# Tuning a minibinder against an Mth938-like domain

The target was an Mth938-like domain-containing protein from Actinomycetota, and the sequence used here may represent just one domain of it. Its binding site was made mostly of loops.

Target sequence: MARLGDYRFGRLTVDGTEHTRDLIVLPDRVVSDWWRREGHSLALEDLEEVLDALPERLILGVGAHGRLRPDPAVIAALERRGVTIECLPTDAAVRRYGELDERRTAAALHLTC

The starting design was a helical minibinder of 63 residues: RRYYFDKDPNYYDDLFDVYDNGDPELEEALRREYGEEFRRELEEFRENPGEAREARREYRRRR

The two are predicted to dock like this:
């Protein structure tokens, strides 16, 4: 059974539980109600809680309409840590996550635009 | 006065993005997703920029 499913604008099922707020999916836990200082920007501080837990790959769901933009500093910092980041519209991000090994992949997902 | 945080933070992040950027395709897409309340609130802010500034200030203060 796929860990992520039934994505649509503003909602996603993770491990059988429906979420309606942004979230970060890690190999061993889910950070629900993921909050960012600026709603359509991603700063390093917004990832601070999970940085040391990130596996080799992070899929960033940038919203159904691509409105979430990571700061260039986020990209650089993840690369320095050996974390490959892929930025995709959220429906594509959910599909991409399902193609990958969940033990080696995290997903940070903005569920709306 | 209605609390601006009654809704999901994503709603207001999306609303202010459209308000700031004026993208007609995004506006219509979000009207379809959020319904008439989104369009009505967006129109109200456009007609009343002072209300939009106050709402944004209050939204950020409560985060």
């Amino acid at each position: 059974m796929a860990r992520l499913g039934d994505y649509r604008f503003g909602r996603l099922t993770v491990d059988g539980t429906e979420h309606t707020r942004d979230l970060i999916v890690l190999p061993d836990r889910v950070v629900s109600d993921w909050w960012r200082r600026e709603g359509h920007s991603l700063a390093l501080e917004d990832l601070e809680e999970v940085l040391d837990a990130l596996p080799e790959r992070l899929i960033l769901g940038v919203g159904a309409h691509g409105r979430l933009r990571p700061d260039p500093a986020v990209i650089a910092a993840l690369e320095r840590r050996g974390v490959t980041i892929e930025c995709l519209p959220t429906d594509a991000a959910v599909r991409r996550y399902g193609e990958l090994d969940e033990r080696r992949t995290a997903a940070a997902l903005h569920l709306t635009c | 006065r209605r609390y601006y945080f009654d809704k999901d933070p994503n709603y207001y992040d999306d609303l202010f993005d459209v308000y700031d950027n004026g993208d007609p395709e995004l506006e219509e897409a979000l009207r379809r997703e959020y319904g008439e309340e989104f369009r009505r609130e967006l129109e109200e802010f456009r007609e009343n920029p002072g209300e939009a500034r106050e709402a944004r200030r209050e939204y950020r203060r409560r985060r």

On the target, the site took in F9, the R21 and D22 pair, a loop running from W35 to H40, the helical residues E45 and D46, a loop bearing H65 and R67, and the end of the chain from H110 to C113. All structures and effects on binding described here were computed, not measured. Each design was made from the best one so far, called the baseline, and compared with it.

## Helix 2 and the target's polar loops

The first design combined the binder mutations N10Q and Y34W, and it was predicted to bind far worse. In the baseline, N10 on helix 2 hydrogen-bonded to the target's D22 and rested against T112, while Y34 on helix 3 lay against the target's F9. The mutant could not be placed reliably on the target. Both side chains had grown, so crowding was a possible cause, but neither mutation could be singled out.

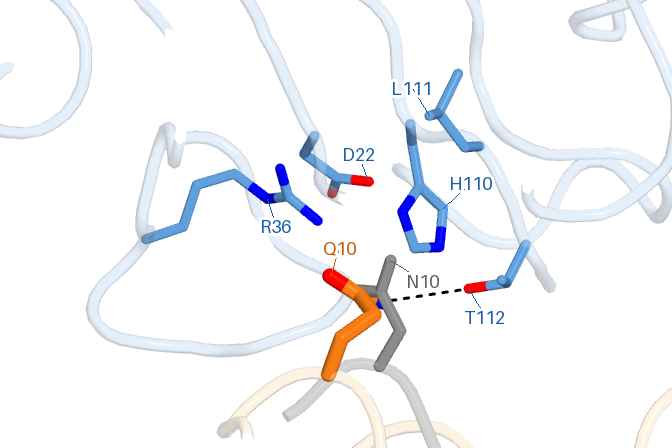
Binder mutation N10Q, with the old side chain in gray, the new one in orange, and target residues including D22, H110 and T112 in blue. Each close-up shows one of several predicted models, with close polar atoms joined by dashes; some don't hold up in repeat predictions, and the text doesn't count them.

D14E was computed to be unfavorable. The binder's aspartate had hydrogen-bonded to the target's H40, T112 and the backbone of C113. Glutamate, which carries the same charge on a longer arm, kept those bonds and reached H110 as well. Elsewhere, binder N10 gained a hydrogen bond to target T112, but binder L30 lost touch with target F9. The extra length may have bought polar contacts at the expense of hydrophobic packing.

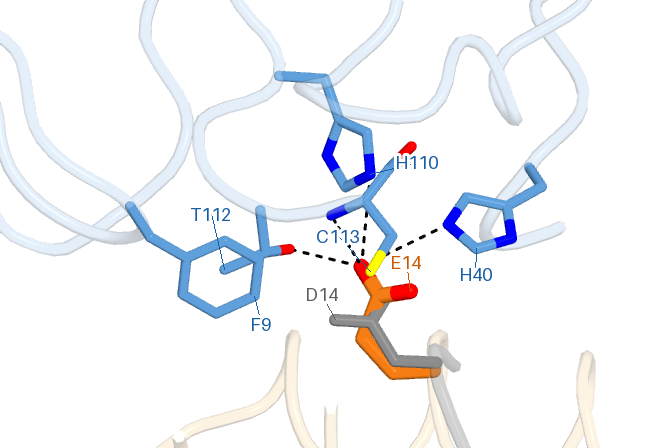
Binder mutation D14E among target residues F9, H40, H110, T112 and C113.

With N10Y and V18A together, computed binding went down sharply. The binder gave up the small amide that had bonded to the target's D22 for a bulky ring, and no dependable bound arrangement emerged. V18 had made no consistent contact with the target, although shrinking a valine can affect a binder's own packing. This design alone could not separate the two effects.

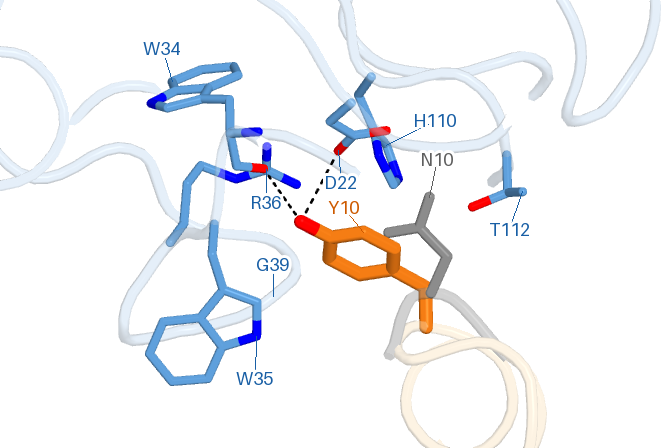
Binder mutation N10Y, with nearby target residues including D22, W34, W35 and T112.

D13N was predicted to be advantageous, and it became part of the baseline. Binder residue 13 sat against the target's G39 both before and after. The gains appeared elsewhere, as the binder's F5 settled against the target's W35 and its Y59 formed a hydrogen bond to the same tryptophan. Asparagine is about the size of aspartate but uncharged, so it plausibly sat more comfortably beside a target loop containing the acidic E38.

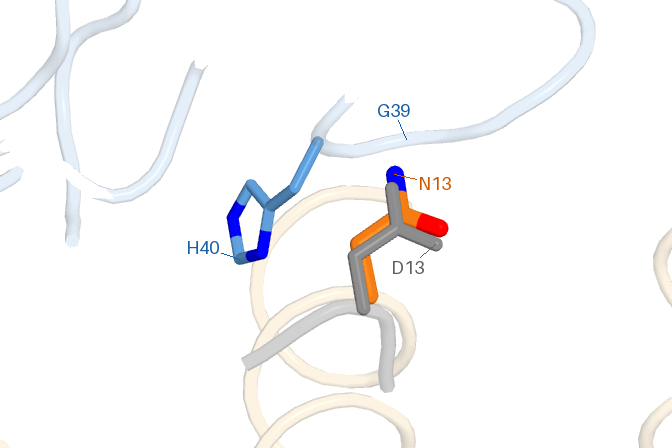
Binder mutation D13N beside target residues G39 and H40.

## Around the target's F9, R21 and D22

Made on the baseline that now carried N13, E33Q was predicted to be very damaging. The binder's E33 had leaned on the target's F9, whereas the glutamine version had no trustworthy placement. Glutamine has nearly the same shape and should offer a similar surface to an aromatic ring, so that contact did not explain the result.

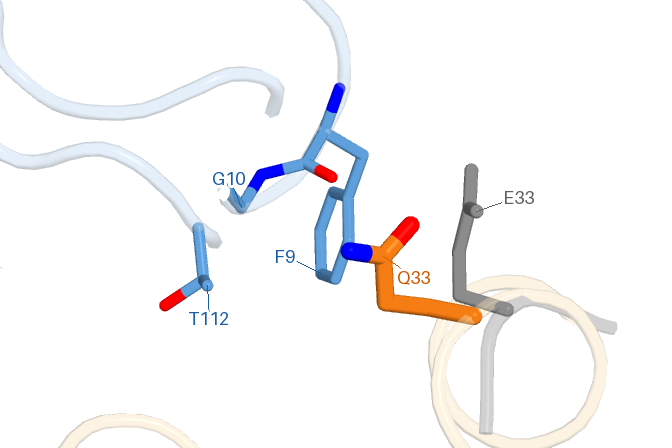
Binder mutation E33Q, overlaid on the earlier design's pose, with target residues F9, G10 and T112.

The pairing of N10E with A29M was computed to be strongly unfavorable. The binder's E10 hydrogen-bonded to the backbone of target D22, but it also brought a negative charge close to that aspartate. M29 touched the target's H65, as alanine had. Binder N13 gained hydrogen bonds to target H40 and the G39 backbone, while binder F5 and Y59 lost their contacts with target W35, and a backbone hydrogen bond from binder D6 to target R21 disappeared. Repulsion from D22 was a likely contributor, though the methionine could not be cleared.

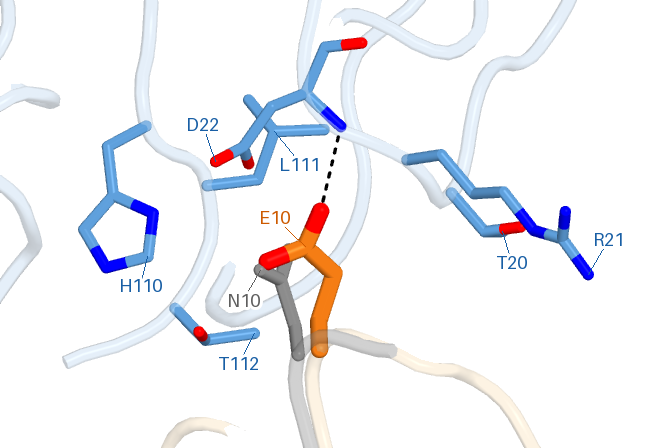
Binder mutation N10E, with target residues including R21, D22 and T112.

E33H sent computed binding steeply down. With histidine in place of the binder glutamate that had met the target's F9, the complex had no well-defined structure. A ring might seem a natural partner for phenylalanine, but histidine, like glutamine, also removed the negative charge, which may have mattered more.

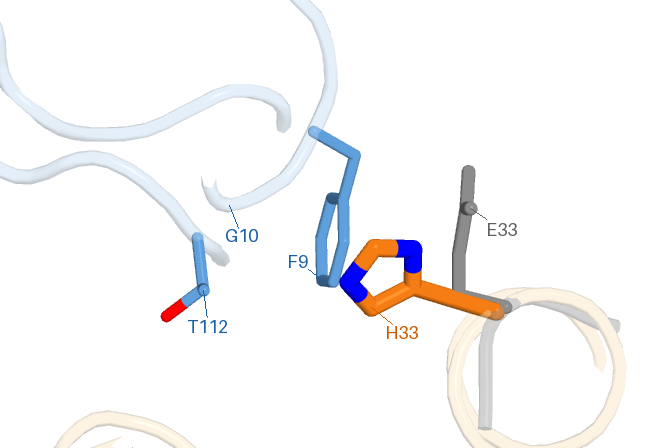
Binder mutation E33H, superimposed on the earlier design's pose, near target residues F9, G10 and T112.

K7R, on helix 1, was predicted to be tolerated, with about the same outcome as the baseline, and it was not carried forward. The binder's K7 had used its backbone to hydrogen-bond to the target's R21. Arginine preserved the positive charge but made no lasting target contact, which suggested that this particular bond was dispensable.

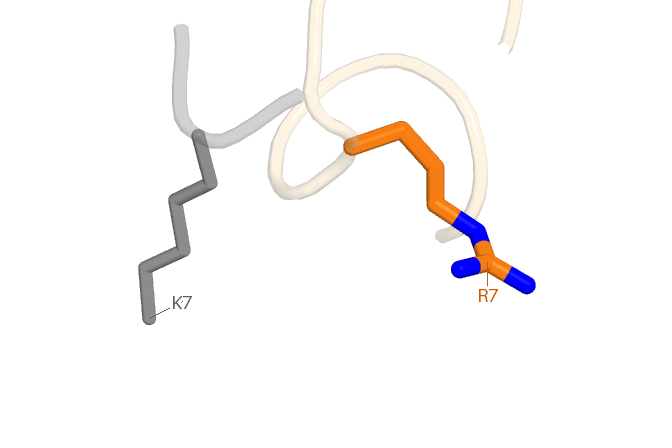
Binder mutation K7R, with the old binder laid onto the new pose and no target residue near enough to be drawn.

N10Y, this time alone, was predicted to bind much worse. The binder's tyrosine spread across the target's R21, D22 and T112 and hydrogen-bonded to the backbones of target D22 and W34. Binder N13 also gained a bond to target H40. In exchange, the asparagine's bond to D22 was gone, as were the links from binder F5 and Y59 to target W35 and from binder K7 to target R21. The ring apparently found room only by disturbing the surrounding interface.

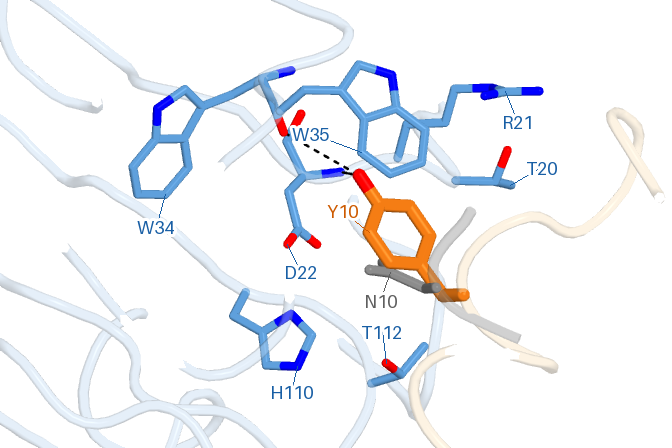
Binder mutation N10Y amid target residues including R21, D22, W34 and T112.

K7N was predicted to be harmful. The binder's asparagine only grazed the target's R21, where lysine had made a backbone hydrogen bond. Its neighbor D6 also lost its backbone bond to R21, and binder F5 came away from target W35. Since arginine had given up the position 7 bond without a penalty, these wider losses seemed the better explanation, perhaps reflecting asparagine's poorer fit in a helix.

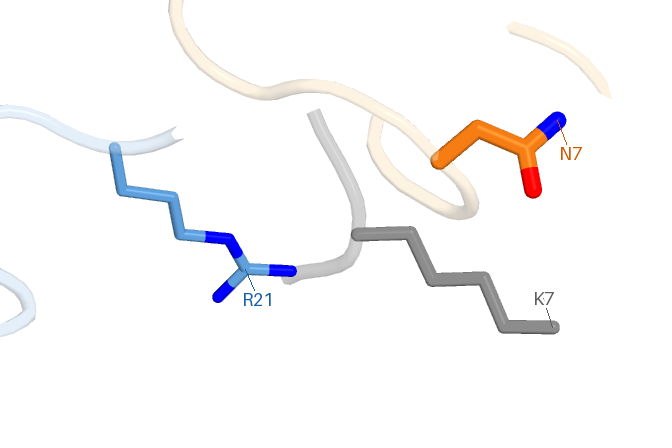
Binder mutation K7N next to target residue R21.

## Helices 2 and 3 along F9, H65 and C113

For E33L, computed binding fell a long way. Leucine is ordinarily a good partner for a ring like the target's F9, which the binder's glutamate had touched, yet the mutant found no reliable position on the target. Amide, aromatic and aliphatic replacements had now fared alike. That pointed toward a role for the carboxylate, although the contacts showed no charged partner for it.

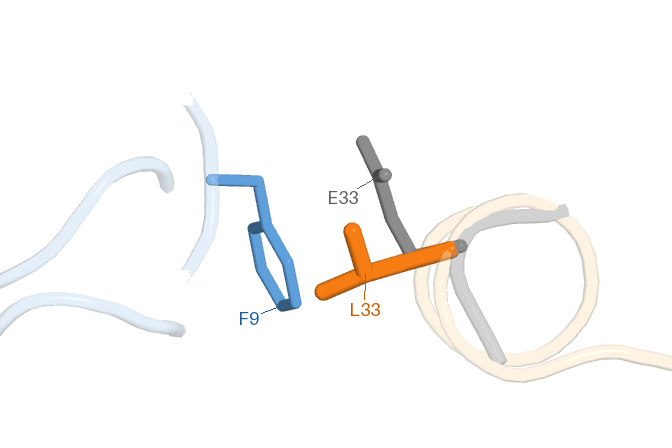
Binder mutation E33L, placed on the earlier design's pose, with target residue F9.

D14A was predicted to be highly damaging. In the baseline, the binder's D14 hydrogen-bonded to the target's H40 and T112 while nestling against C113. Alanine's methyl group cannot make such bonds, and the bound arrangement became uncertain. The aspartate probably served as an anchor between two separate stretches of the target chain.

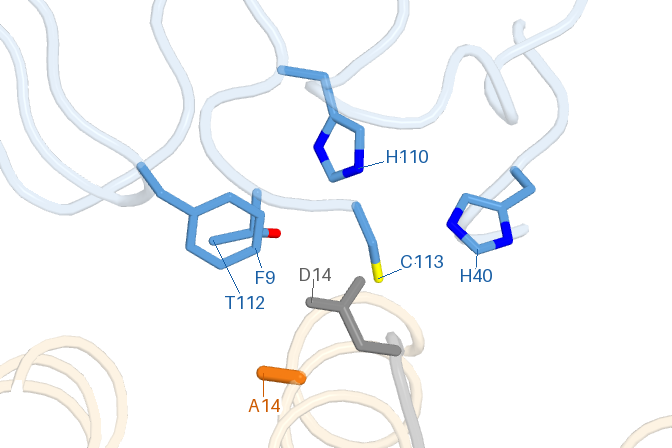
Binder mutation D14A with target residues F9, H40, H110, T112 and C113.

The design carrying A29Y was predicted to bind far worse. The binder's alanine had fitted against the target's H65, but with tyrosine the binder shifted, and the ring instead met target G10 and T112 and hydrogen-bonded to the T20 backbone. Binder E25 and L26 moved onto target F9, while binder D6 and P9 lost their contacts with target R21, and F5 left target W35. The space beside H65 was probably unable to take a large, rigid ring.

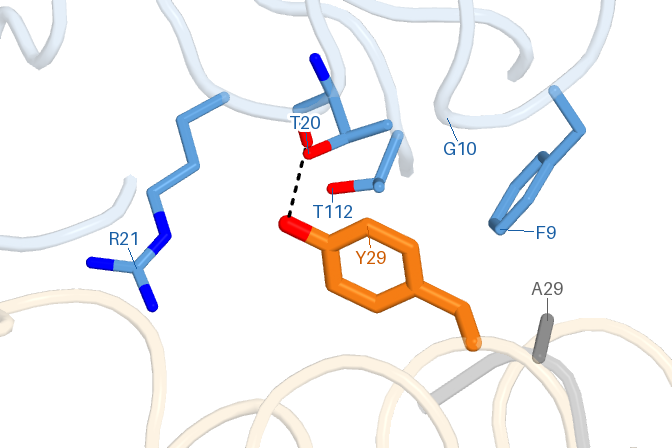
Binder mutation A29Y, with the old binder laid onto the new pose, near target residues F9, G10, T20, R21 and T112.

Together, N21D and L30F were computed to be very unfavorable. The binder's N21 had only brushed the target's R67, whereas L30 had made hydrophobic contact with the target's F9 and C113. Aspartate could in principle pair with arginine, but there was no credible complex in which to see this. Phenylalanine may have been too bulky for the leucine's place, though neither mutation was tested alone.

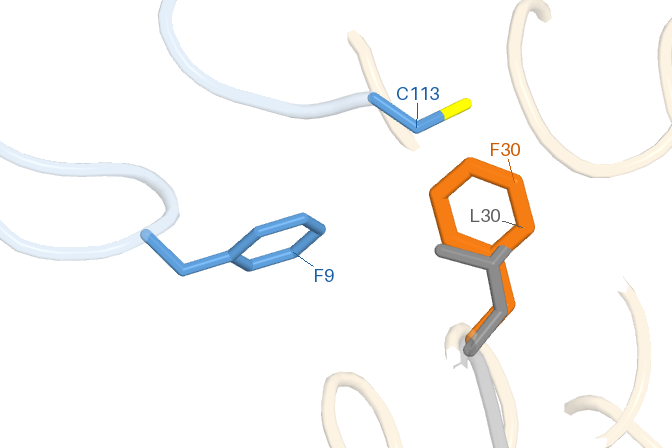
Binder mutation L30F, overlaid on the earlier design's pose, beside target residues F9 and C113.

Combining D14E with L26F was predicted to be very harmful. The binder's E14 again added a hydrogen bond to the target's H110, and F26 covered the same target residues as leucine had: H65, R67 and C113. However, binder L30 again parted from target F9, and binder F5 lost target W35. D14E had been unfavorable by itself on an earlier baseline, so the share due to L26F remained unclear.

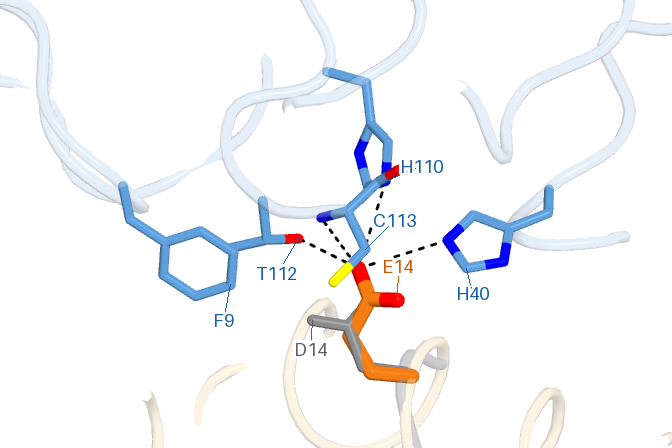
Binder mutation D14E in the double mutant, with target residues F9, H40, H110, T112 and C113.

## Helices 1 and 2 beside R21 and G39

With K7Y and N13S, computed binding went up, and both mutations entered the baseline. The binder's Y7 kept the backbone hydrogen bond to the target's R21, and S13 stayed against the target's G39. Serine is small and neutral, which may suit a close approach to glycine. Still, the contacts did not account for the gain, and neither mutation could be credited alone. Binder F5 lost its contact with target W35 here too, so that loss was unlikely to explain the earlier setbacks by itself.

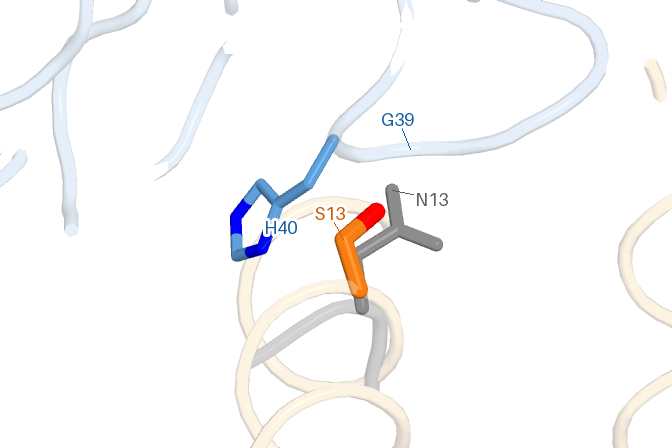
Binder mutation N13S beside target residues G39 and H40.

## The interface as a whole

That design was the best overall and was predicted to bind better than the start, from which it differed by K7Y and D13S.

Final sequence: RRYYFDYDPNYYSDLFDVYDNGDPELEEALRREYGEEFRRELEEFRENPGEAREARREYRRRR

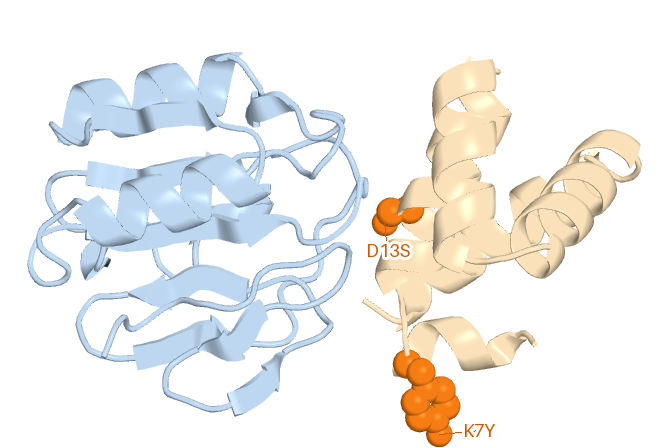
The whole final complex, with the target in pale blue, the binder in pale orange, and the side chains changed by K7Y and D13S as orange spheres.

The predictions favored a binder with short polar side chains on helix 2: asparagine at position 10 for the target's D22, and aspartate at 14 for the target's H40 and T112. Position 13, facing the target's G39, did better with a small uncharged residue than with aspartate. On helix 3, the preferred set was L26, A29, L30, E33 and Y34, lying across the target's F9, H65, R67 and C113. Position 7 was more permissive, accommodating lysine, arginine or, alongside S13, tyrosine.

Other binder residues contributed to the final modelled interface but were never varied. D17 hydrogen-bonded to target H40 and formed a salt bridge with R67. P9, Y59, R62 and R63 gathered around target W35, while R60 paired with target E38, and R63 with target E45 and D46.

The predictions argued against lengthening or truncating the binder's D14, placing tyrosine at 10 or 29, putting asparagine at 7, or replacing E33 with an uncharged residue. A negative charge beside the target's D22 and larger aromatics at binder positions 26, 30 and 34 also looked risky, though these appeared only in double mutants. Overall, they favored preserving the close fit of the existing anchors over reaching for extra contacts with bigger side chains.